# Fitting a nanobody to a JAB domain surface

How can a binder grip a surface where charged side chains, which are costly to strip of water, lie among aromatic rings? That is the problem at this site on a JAB domain-containing protein from a Planctomycetota bacterium. Every structure and binding effect described here is computed, not measured.

Target sequence: MFSLYTPAIENLHRKRFTLRISQKDHDEMSVSAEAEHPEECCGLLFSGPENTEVVPMPNLQNQLHAENPETYKRDARTAYYMDARELERIRDEKQAGGMALAAIYHSHPEEKSYFSATDSEAAAPFGEPNLPGVAYLVYSVIDGKVADLKAFDWSGTEKRYTEVPLEIEDPGT

Starting nanobody: QVQLVESGGALVQPGGSLRLSCAASGFPVSIFILRWYRQAPGKEREWVAGMTELGRRISYEDSVKGRFTISRDDARNTVYLQMNSLKPEDTAVYYCNVFNQDNYWGQGTQVTVSS

In silico complex, binder last:
Amino acid sequence: MFSLYTPAIENLHRKRFTLRISQKDHDEMSVSAEAEHPEECCGLLFSGPENTEVVPMPNLQNQLHAENPETYKRDARTAYYMDARELERIRDEKQAGGMALAAIYHSHPEEKSYFSATDSEAAAPFGEPNLPGVAYLVYSVIDGKVADLKAFDWSGTEKRYTEVPLEIEDPGT
Amino acid sequence: QVQLVESGGALVQPGGSLRLSCAASGFPVSIFILRWYRQAPGKEREWVAGMTELGRRISYEDSVKGRFTISRDDARNTVYLQMNSLKPEDTAVYYCNVFNQDNYWGQGTQVTVSS
């Protein structure tokens, strides 16, 4: 059984902020991150009572950049954009099936795994999480290979996203 | 190019109502995070109301909740702030803001609530 959090046990007391992802989910997200290099990948991680699911999403940043370069100044090498209508449609569908959005992931080609001021503002545009309960996973992809992964979650105390400990759970050896 | 023009600010009596408008050009407002801020004399700019892309989430600062309503008209590419039950404390310059990966601001419109 794999989930990003064990919500019923850990979330009530804020003492357990370690994110846990399965090796299988880590491998799936890593494949997307490496395949899209040198562009950013993005996608969704859902968690339910018995399973998890990675849903890769198209990065629409190049389309936005091409259509409105003065408004969307970056291309997909340094930014990502997911279709908000499609994200909500998938989230509603998964929720009806008992699965909640647990994390959003994206990659940084040739850069470190950090959560930028822009990422924070997009995640909390009104001073609190736009997507409560959703963590952010950032892959660093160097020379076409995943080099690092960091997790970020909302700190109610600091009123911002902060790095949290991350464990990748082995299925056994 | 993103351009934002606010209008509708006026002098009103306490308990009165105003509707502010923010006409946007260069992009559809529906795909941006939309926000209203205000700045009273001698104070820092503060967030008032916001709406996420496609209107999926709407949120208000506590002191205006129940009195102010953010909305948009996609056909006119315009964002609104309906302000009811106005108080002297609501006196400020009101700014429209849109956010995608950068911040874009209008010039502001003055609202004055006084007898």

Numbering runs sequentially along each chain, not by an antibody scheme. Mutations are always in the binder, and target residues are labelled as such. Each step is made from, and compared with, the best design so far, and its mutations are kept only where stated.

## CDR3 and the helix around target E121

Q: Binder E53 grazes target A84, while binder Q101 hydrogen-bonds to target Q61 and touches target T118. What do E53F and Q101W do?

A: Predicted affinity falls. F53 rests on target Y81 and A84, and W101 spreads across target R74, A79, Y80, T118, D119 and A122. The added surface may not repay the lost bond to target Q61.

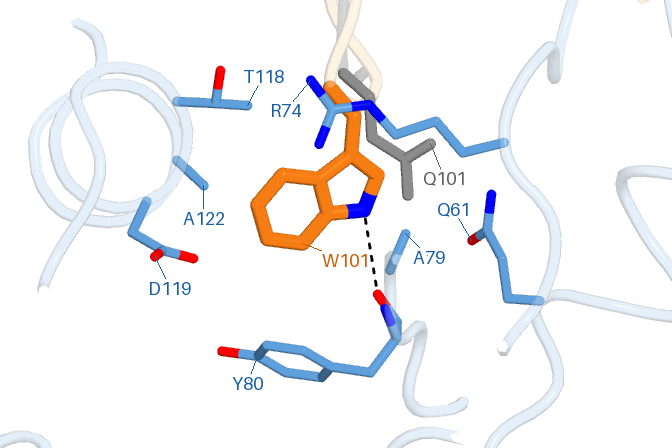
Q101W near target Q61, Y80 and T118, with the old side chain gray, the new one orange and target residues blue. The close-ups each come from a single predicted structure, whose polar contacts are dashed; some don't hold up in repeat predictions, and the text doesn't count them.

Q: Binder F99 lies against target E121 and A122, and binder D102 skims target T71 and K73. How do F99W and D102L fare?

A: The pair ranks worse. W99 adds contact with target T118 and L102 meets target K73, but binder N103 loses its hydrogen bond to target E121, perhaps displaced by the larger ring.

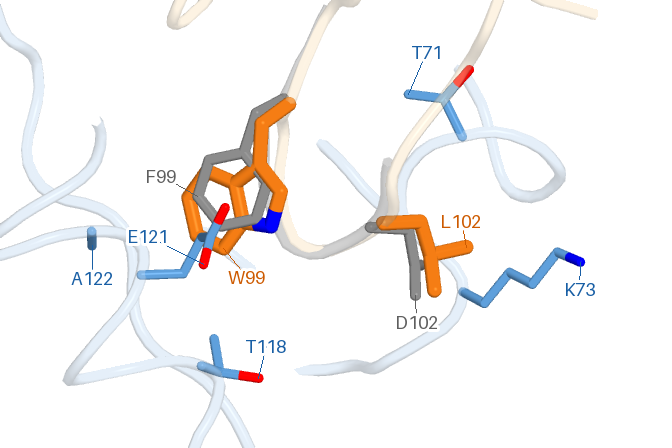
F99W and D102L with target K73, T118, E121 and A122.

## CDR2 and the loop around target F126

Q: Binder R56 touches target E88, and binder R57 hydrogen-bonds to the backbone of target N130. What follows from R56G and R57L?

A: Predicted affinity is about unchanged. G56 has no stable partner, while L57 settles on target F126, so new nonpolar contact may offset the losses.

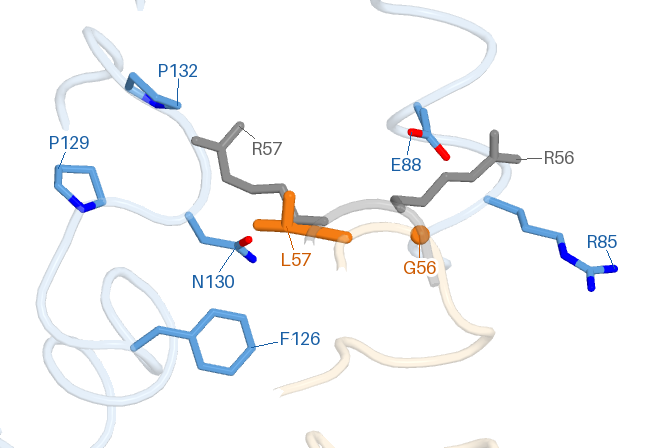
R56G and R57L with target E88, F126 and N130.

Q: Binder L34 only brushes target F126, while binder S59 sits against it. What about L34I with S59L?

A: The design ranks about the same. I34 stays marginal, and L59 touches target F126 and E128. Leucine probably gains little beside a carboxylate.

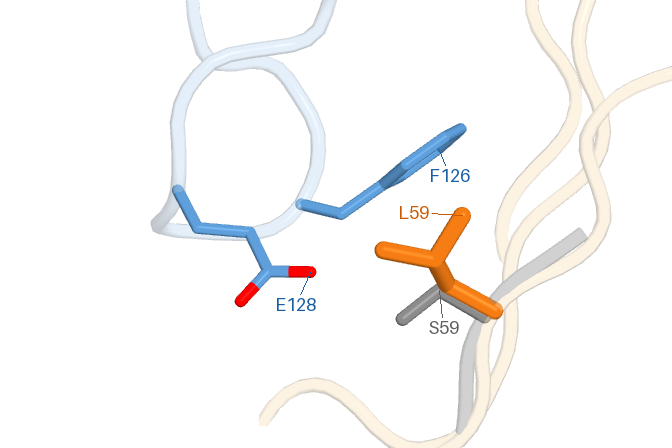
S59L beside target F126 and E128.

## CDR3 between target Y72 and E121

Q: Binder F99 covers target E121 and A122, and binder Q101 bonds to target Q61. What happens with F99R and Q101L?

A: The design is predicted to bind far more weakly. R99 bonds to the backbone of target T118 instead of pairing with target E121, and L101 contacts target R74 and A79. Losing the ring and the hydrogen bonds from binder Q101 and N103 likely outweighs new bonds elsewhere.

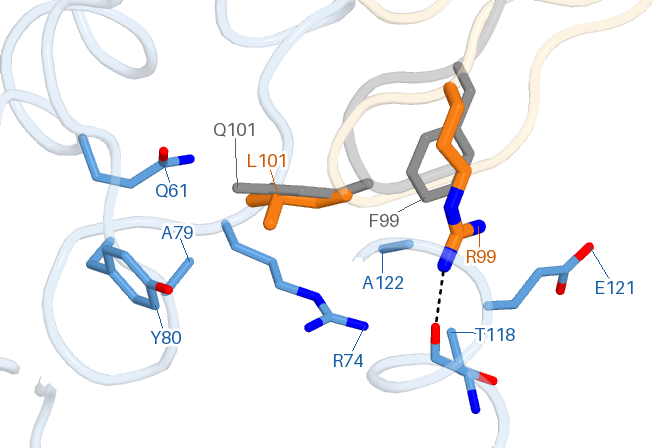
F99R and Q101L among target Q61, R74, T118 and E121.

Q: Binder S30 has no lasting contact, while binder N100 bonds to the backbone of target T71 and touches target Y72. What do S30R and N100S bring?

A: The calculation favors them, and both are kept. R30 also lacks a stable partner, and S100 stays against target Y72 without the backbone bond. The contacts do not explain the gain.

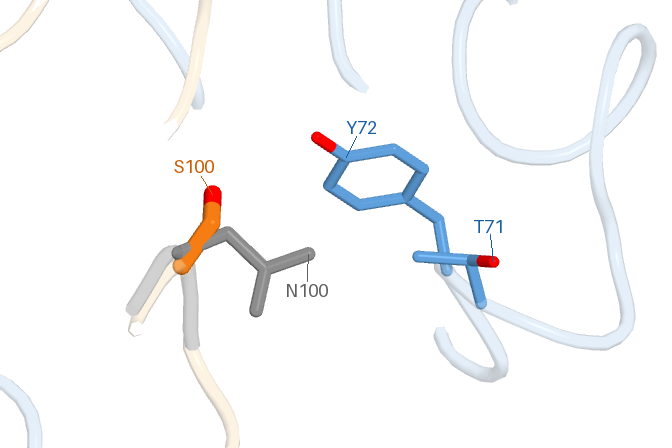
N100S beside target T71 and Y72.

Q: Binder F27 grazes target T71, and binder F99 rests on target E121 and A122. How do F27L and F99I fare?

A: Predicted affinity falls sharply. L27 meets target T71, but I99 holds only target E121, and binder F32 and S100 lose contact with target T71 and Y72, respectively. A branched side chain may substitute poorly for the flat ring at 99.

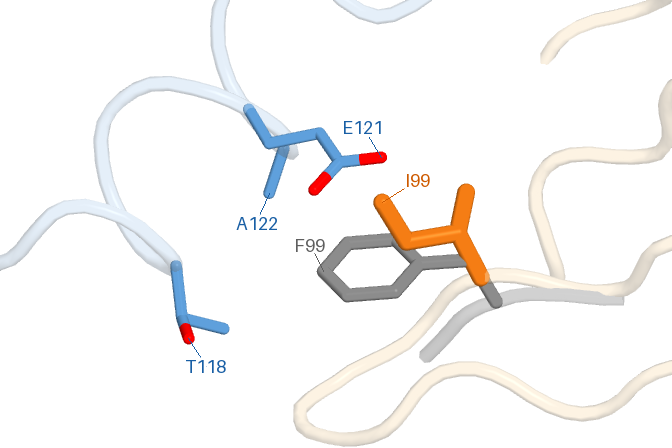
F99I with target T118, E121 and A122.

## The CDR1 and CDR2 face

Q: Binder I31 touches target Y72, while binder R57 now pairs with target E128 and bonds to the backbone of target P129 and N130. What comes of I31R and R57L?

A: The design is predicted to bind more tightly, and both carry forward. R31 forms a salt bridge with target E67, L57 lies on target F126 and N130, and binder E53 gains a hydrogen bond to target Y81. R57L made no net difference alongside R56G, so either R31 or retaining R56 may matter.

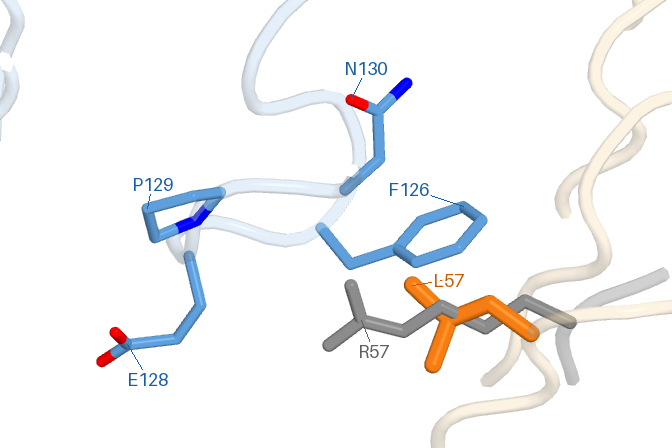
R57L with target F126, E128, P129 and N130.

Q: Binder F32 lightly touches target T71 and Y72, and binder G50 skims target F126. What do F32M and G50L do?

A: They are strongly disfavored by the calculation. M32 remains marginal and L50 reaches target P125, but binder I33, R35 and T52 all lose their hold on target F126. Leucine probably fills space that this ring needs.

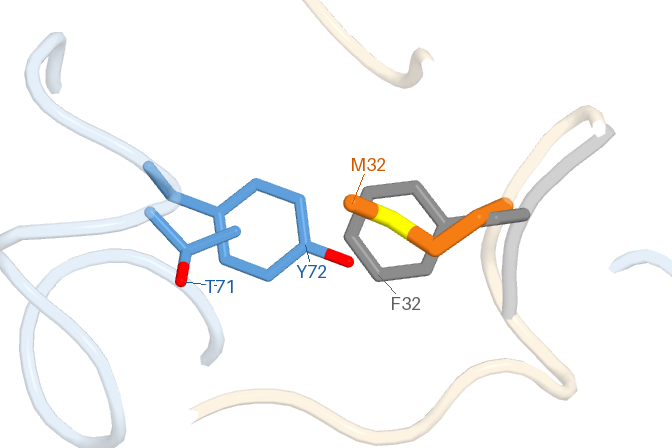
F32M beside target T71 and Y72.

Q: Binder F27 now has no consistent partner, and binder L34 brushes target F126. What follows from F27Y and L34K?

A: Predicted affinity rises, and both are kept. Y27 hydrogen-bonds to target E67 and nestles against target N68, T71 and Y72, while binder D102 gains a salt bridge to target K73. K34 hardly engages, making the tyrosine hydroxyl the likelier cause.

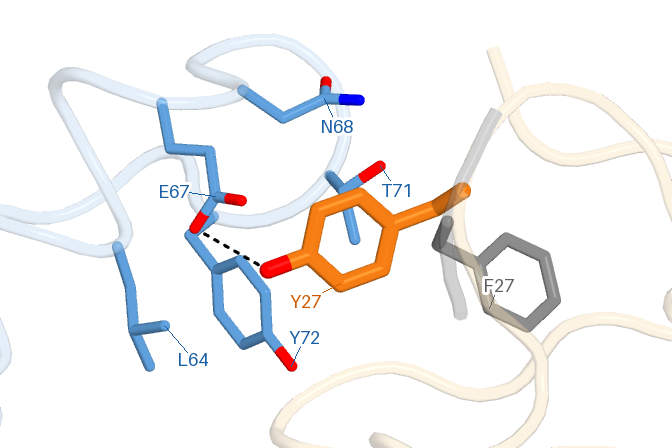
F27Y among target E67, N68, T71 and Y72.

Q: Binder R35 pairs with target E121, bonds to the backbone of target P125 and, like binder T52, flanks target F126. What about R35K with T52S?

A: This step ranks worse. K35 preserves the arginine's contacts, but S52 only grazes target F126 and N130. The missing threonine methyl may be responsible, though lysine could contribute.

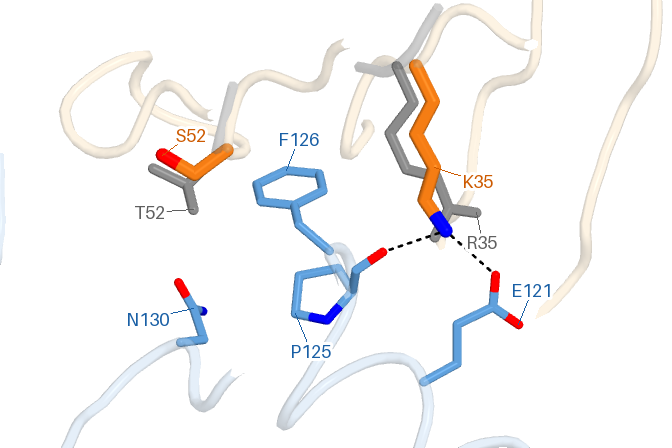
R35K and T52S with target E121, P125, F126 and N130.

## The target's acidic helices and neighboring loops

Q: Binder L54 lies across target A84, R85 and E88, and binder N103 bonds to target E121. How do L54S and N103G fare?

A: They are predicted to destabilize the complex greatly. S54 hydrogen-bonds to target E88, G103 loses contact, and binder R72 comes near the like-charged target R85. One small polar side chain seems unable to replace both nonpolar cover and the asparagine's bond.

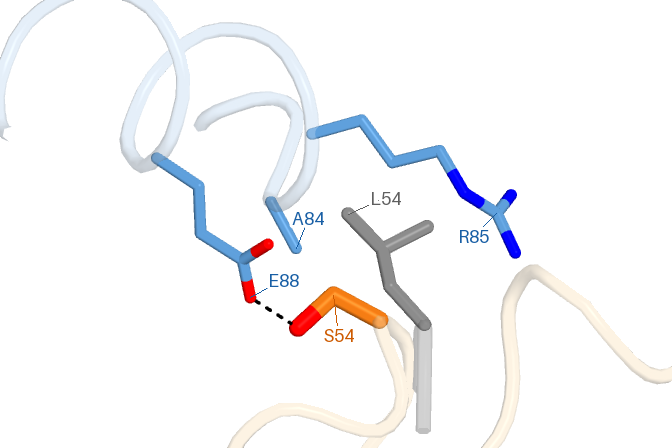
L54S beside target A84, R85 and E88.

Q: Binder R56 now forms salt bridges with target E88 and D92, and binder F99 covers target E121 and A122. What happens with R56I and F99Y?

A: Weaker binding is predicted. I56 touches target E88 but cannot pair with its charge. Y99 bonds to the backbone of target T118, while binder N103 releases target E121. Either loss could account for the result.

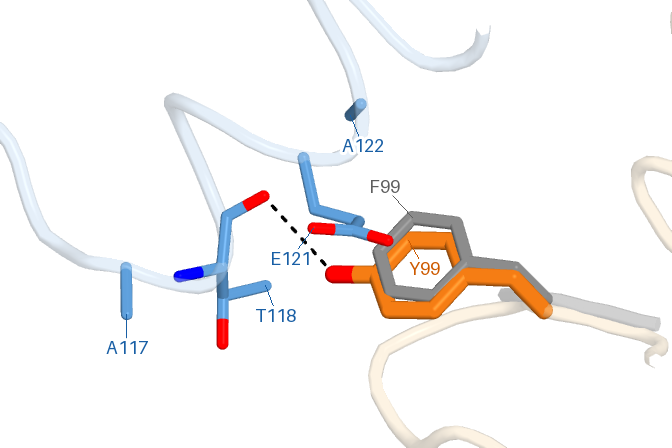
F99Y with target T118, E121 and A122.

Q: Binder F32 rests on target T71, and binder R35 engages target E121, P125 and F126. What do F32Q and R35F bring?

A: The design ranks far worse. Its modelled placement is too uncertain to describe contacts. Removing the positive partner of target E121 is a plausible cause.

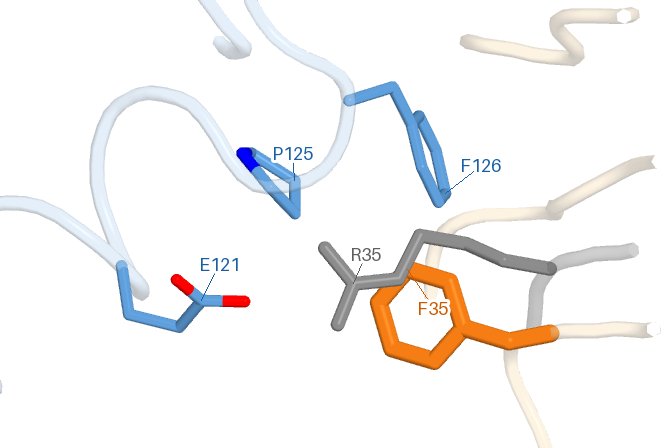
R35F with target E121, P125 and F126.

Q: Binder Y27 bonds to target E67 and touches target N68, T71 and Y72, while binder F99 meets target E121 and A122. What comes of Y27V and F99Y?

A: The calculation disfavors them. V27 retains only target T71, and Y99 again bonds to the backbone of target T118. Binder D102 and N103 lose their polar links, which probably adds to the cost of shrinking residue 27.

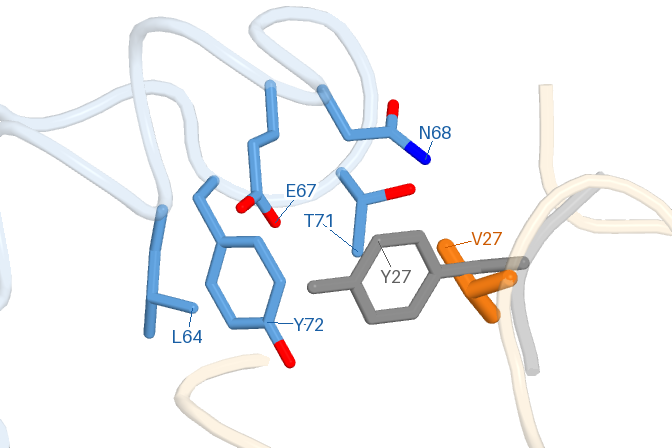
Y27V among target E67, N68, T71 and Y72.

Q: Binder R56 pairs with target E88 and D92, and binder D102 with target K73. What do R56G and D102Y do?

A: Predicted affinity drops. Both new residues make only glancing contact, so the lost salt bridges are the likely reason. When R56G was tried earlier without net cost, the arginine had not formed those bridges.

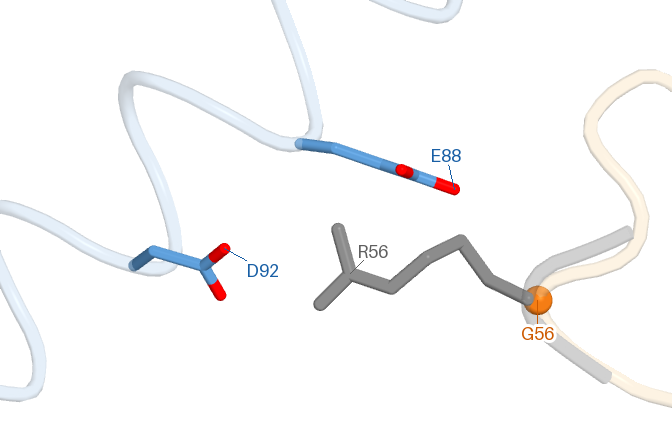
R56G beside target E88 and D92.

Q: The backbone of binder G26 bonds to target N68, and binder K34 skims target F126. How do G26D and K34P fare?

A: The ranking hardly moves. D26 keeps the backbone bond, and P34 has no lasting contact. New backbone bonds from binder V2 and Q101 may balance losses that include the salt bridge to target K73.

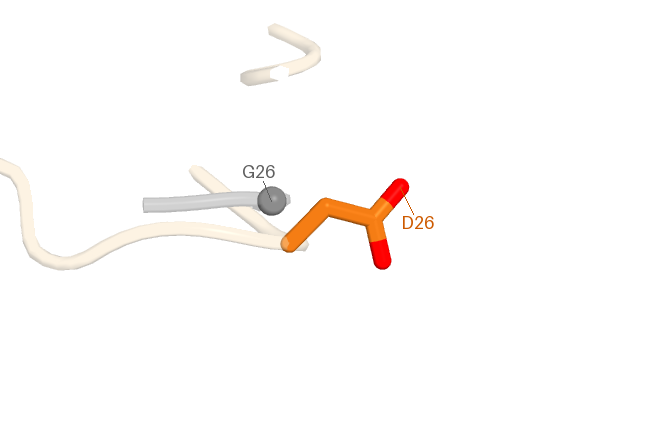
G26D, with no target residue close enough to be drawn.

## The whole interface

The best design overall carries F27Y, S30R, I31R, L34K, R57L and N100S. It ranks far better than the start, and its interface is predicted with confidence.

Final nanobody: QVQLVESGGALVQPGGSLRLSCAASGYPVRRFIKRWYRQAPGKEREWVAGMTELGRLISYEDSVKGRFTISRDDARNTVYLQMNSLKPEDTAVYYCNVFSQDNYWGQGTQVTVSS

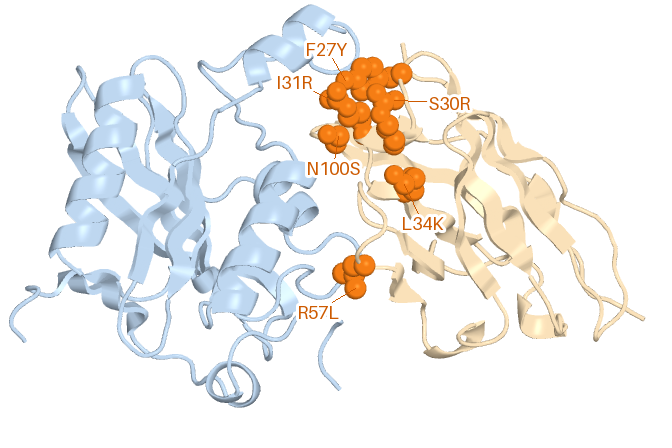
The final complex, with the target pale blue, the binder pale orange and side chains that differ from the start as orange spheres.

Because mutations came in pairs, preferences at single positions are inferences. The predictions favor a snug cradle for target F126, built from binder I33, R35, W47, T52, L57 and S59, with glycine leaving room at 50. Around target E121, they favor a positive side chain at binder 35, phenylalanine at 99 and a hydrogen-bond donor at 103.

Elsewhere, they favor tyrosine at binder 27 facing target E67, leucine at 54 against the helix bearing target A84, and complementary charges at 56 and 102. Binder position 34 appears tolerant. The changes to avoid are replacing F99, crowding the cradle, and trading salt bridges or hydrogen bonds for bulk alone.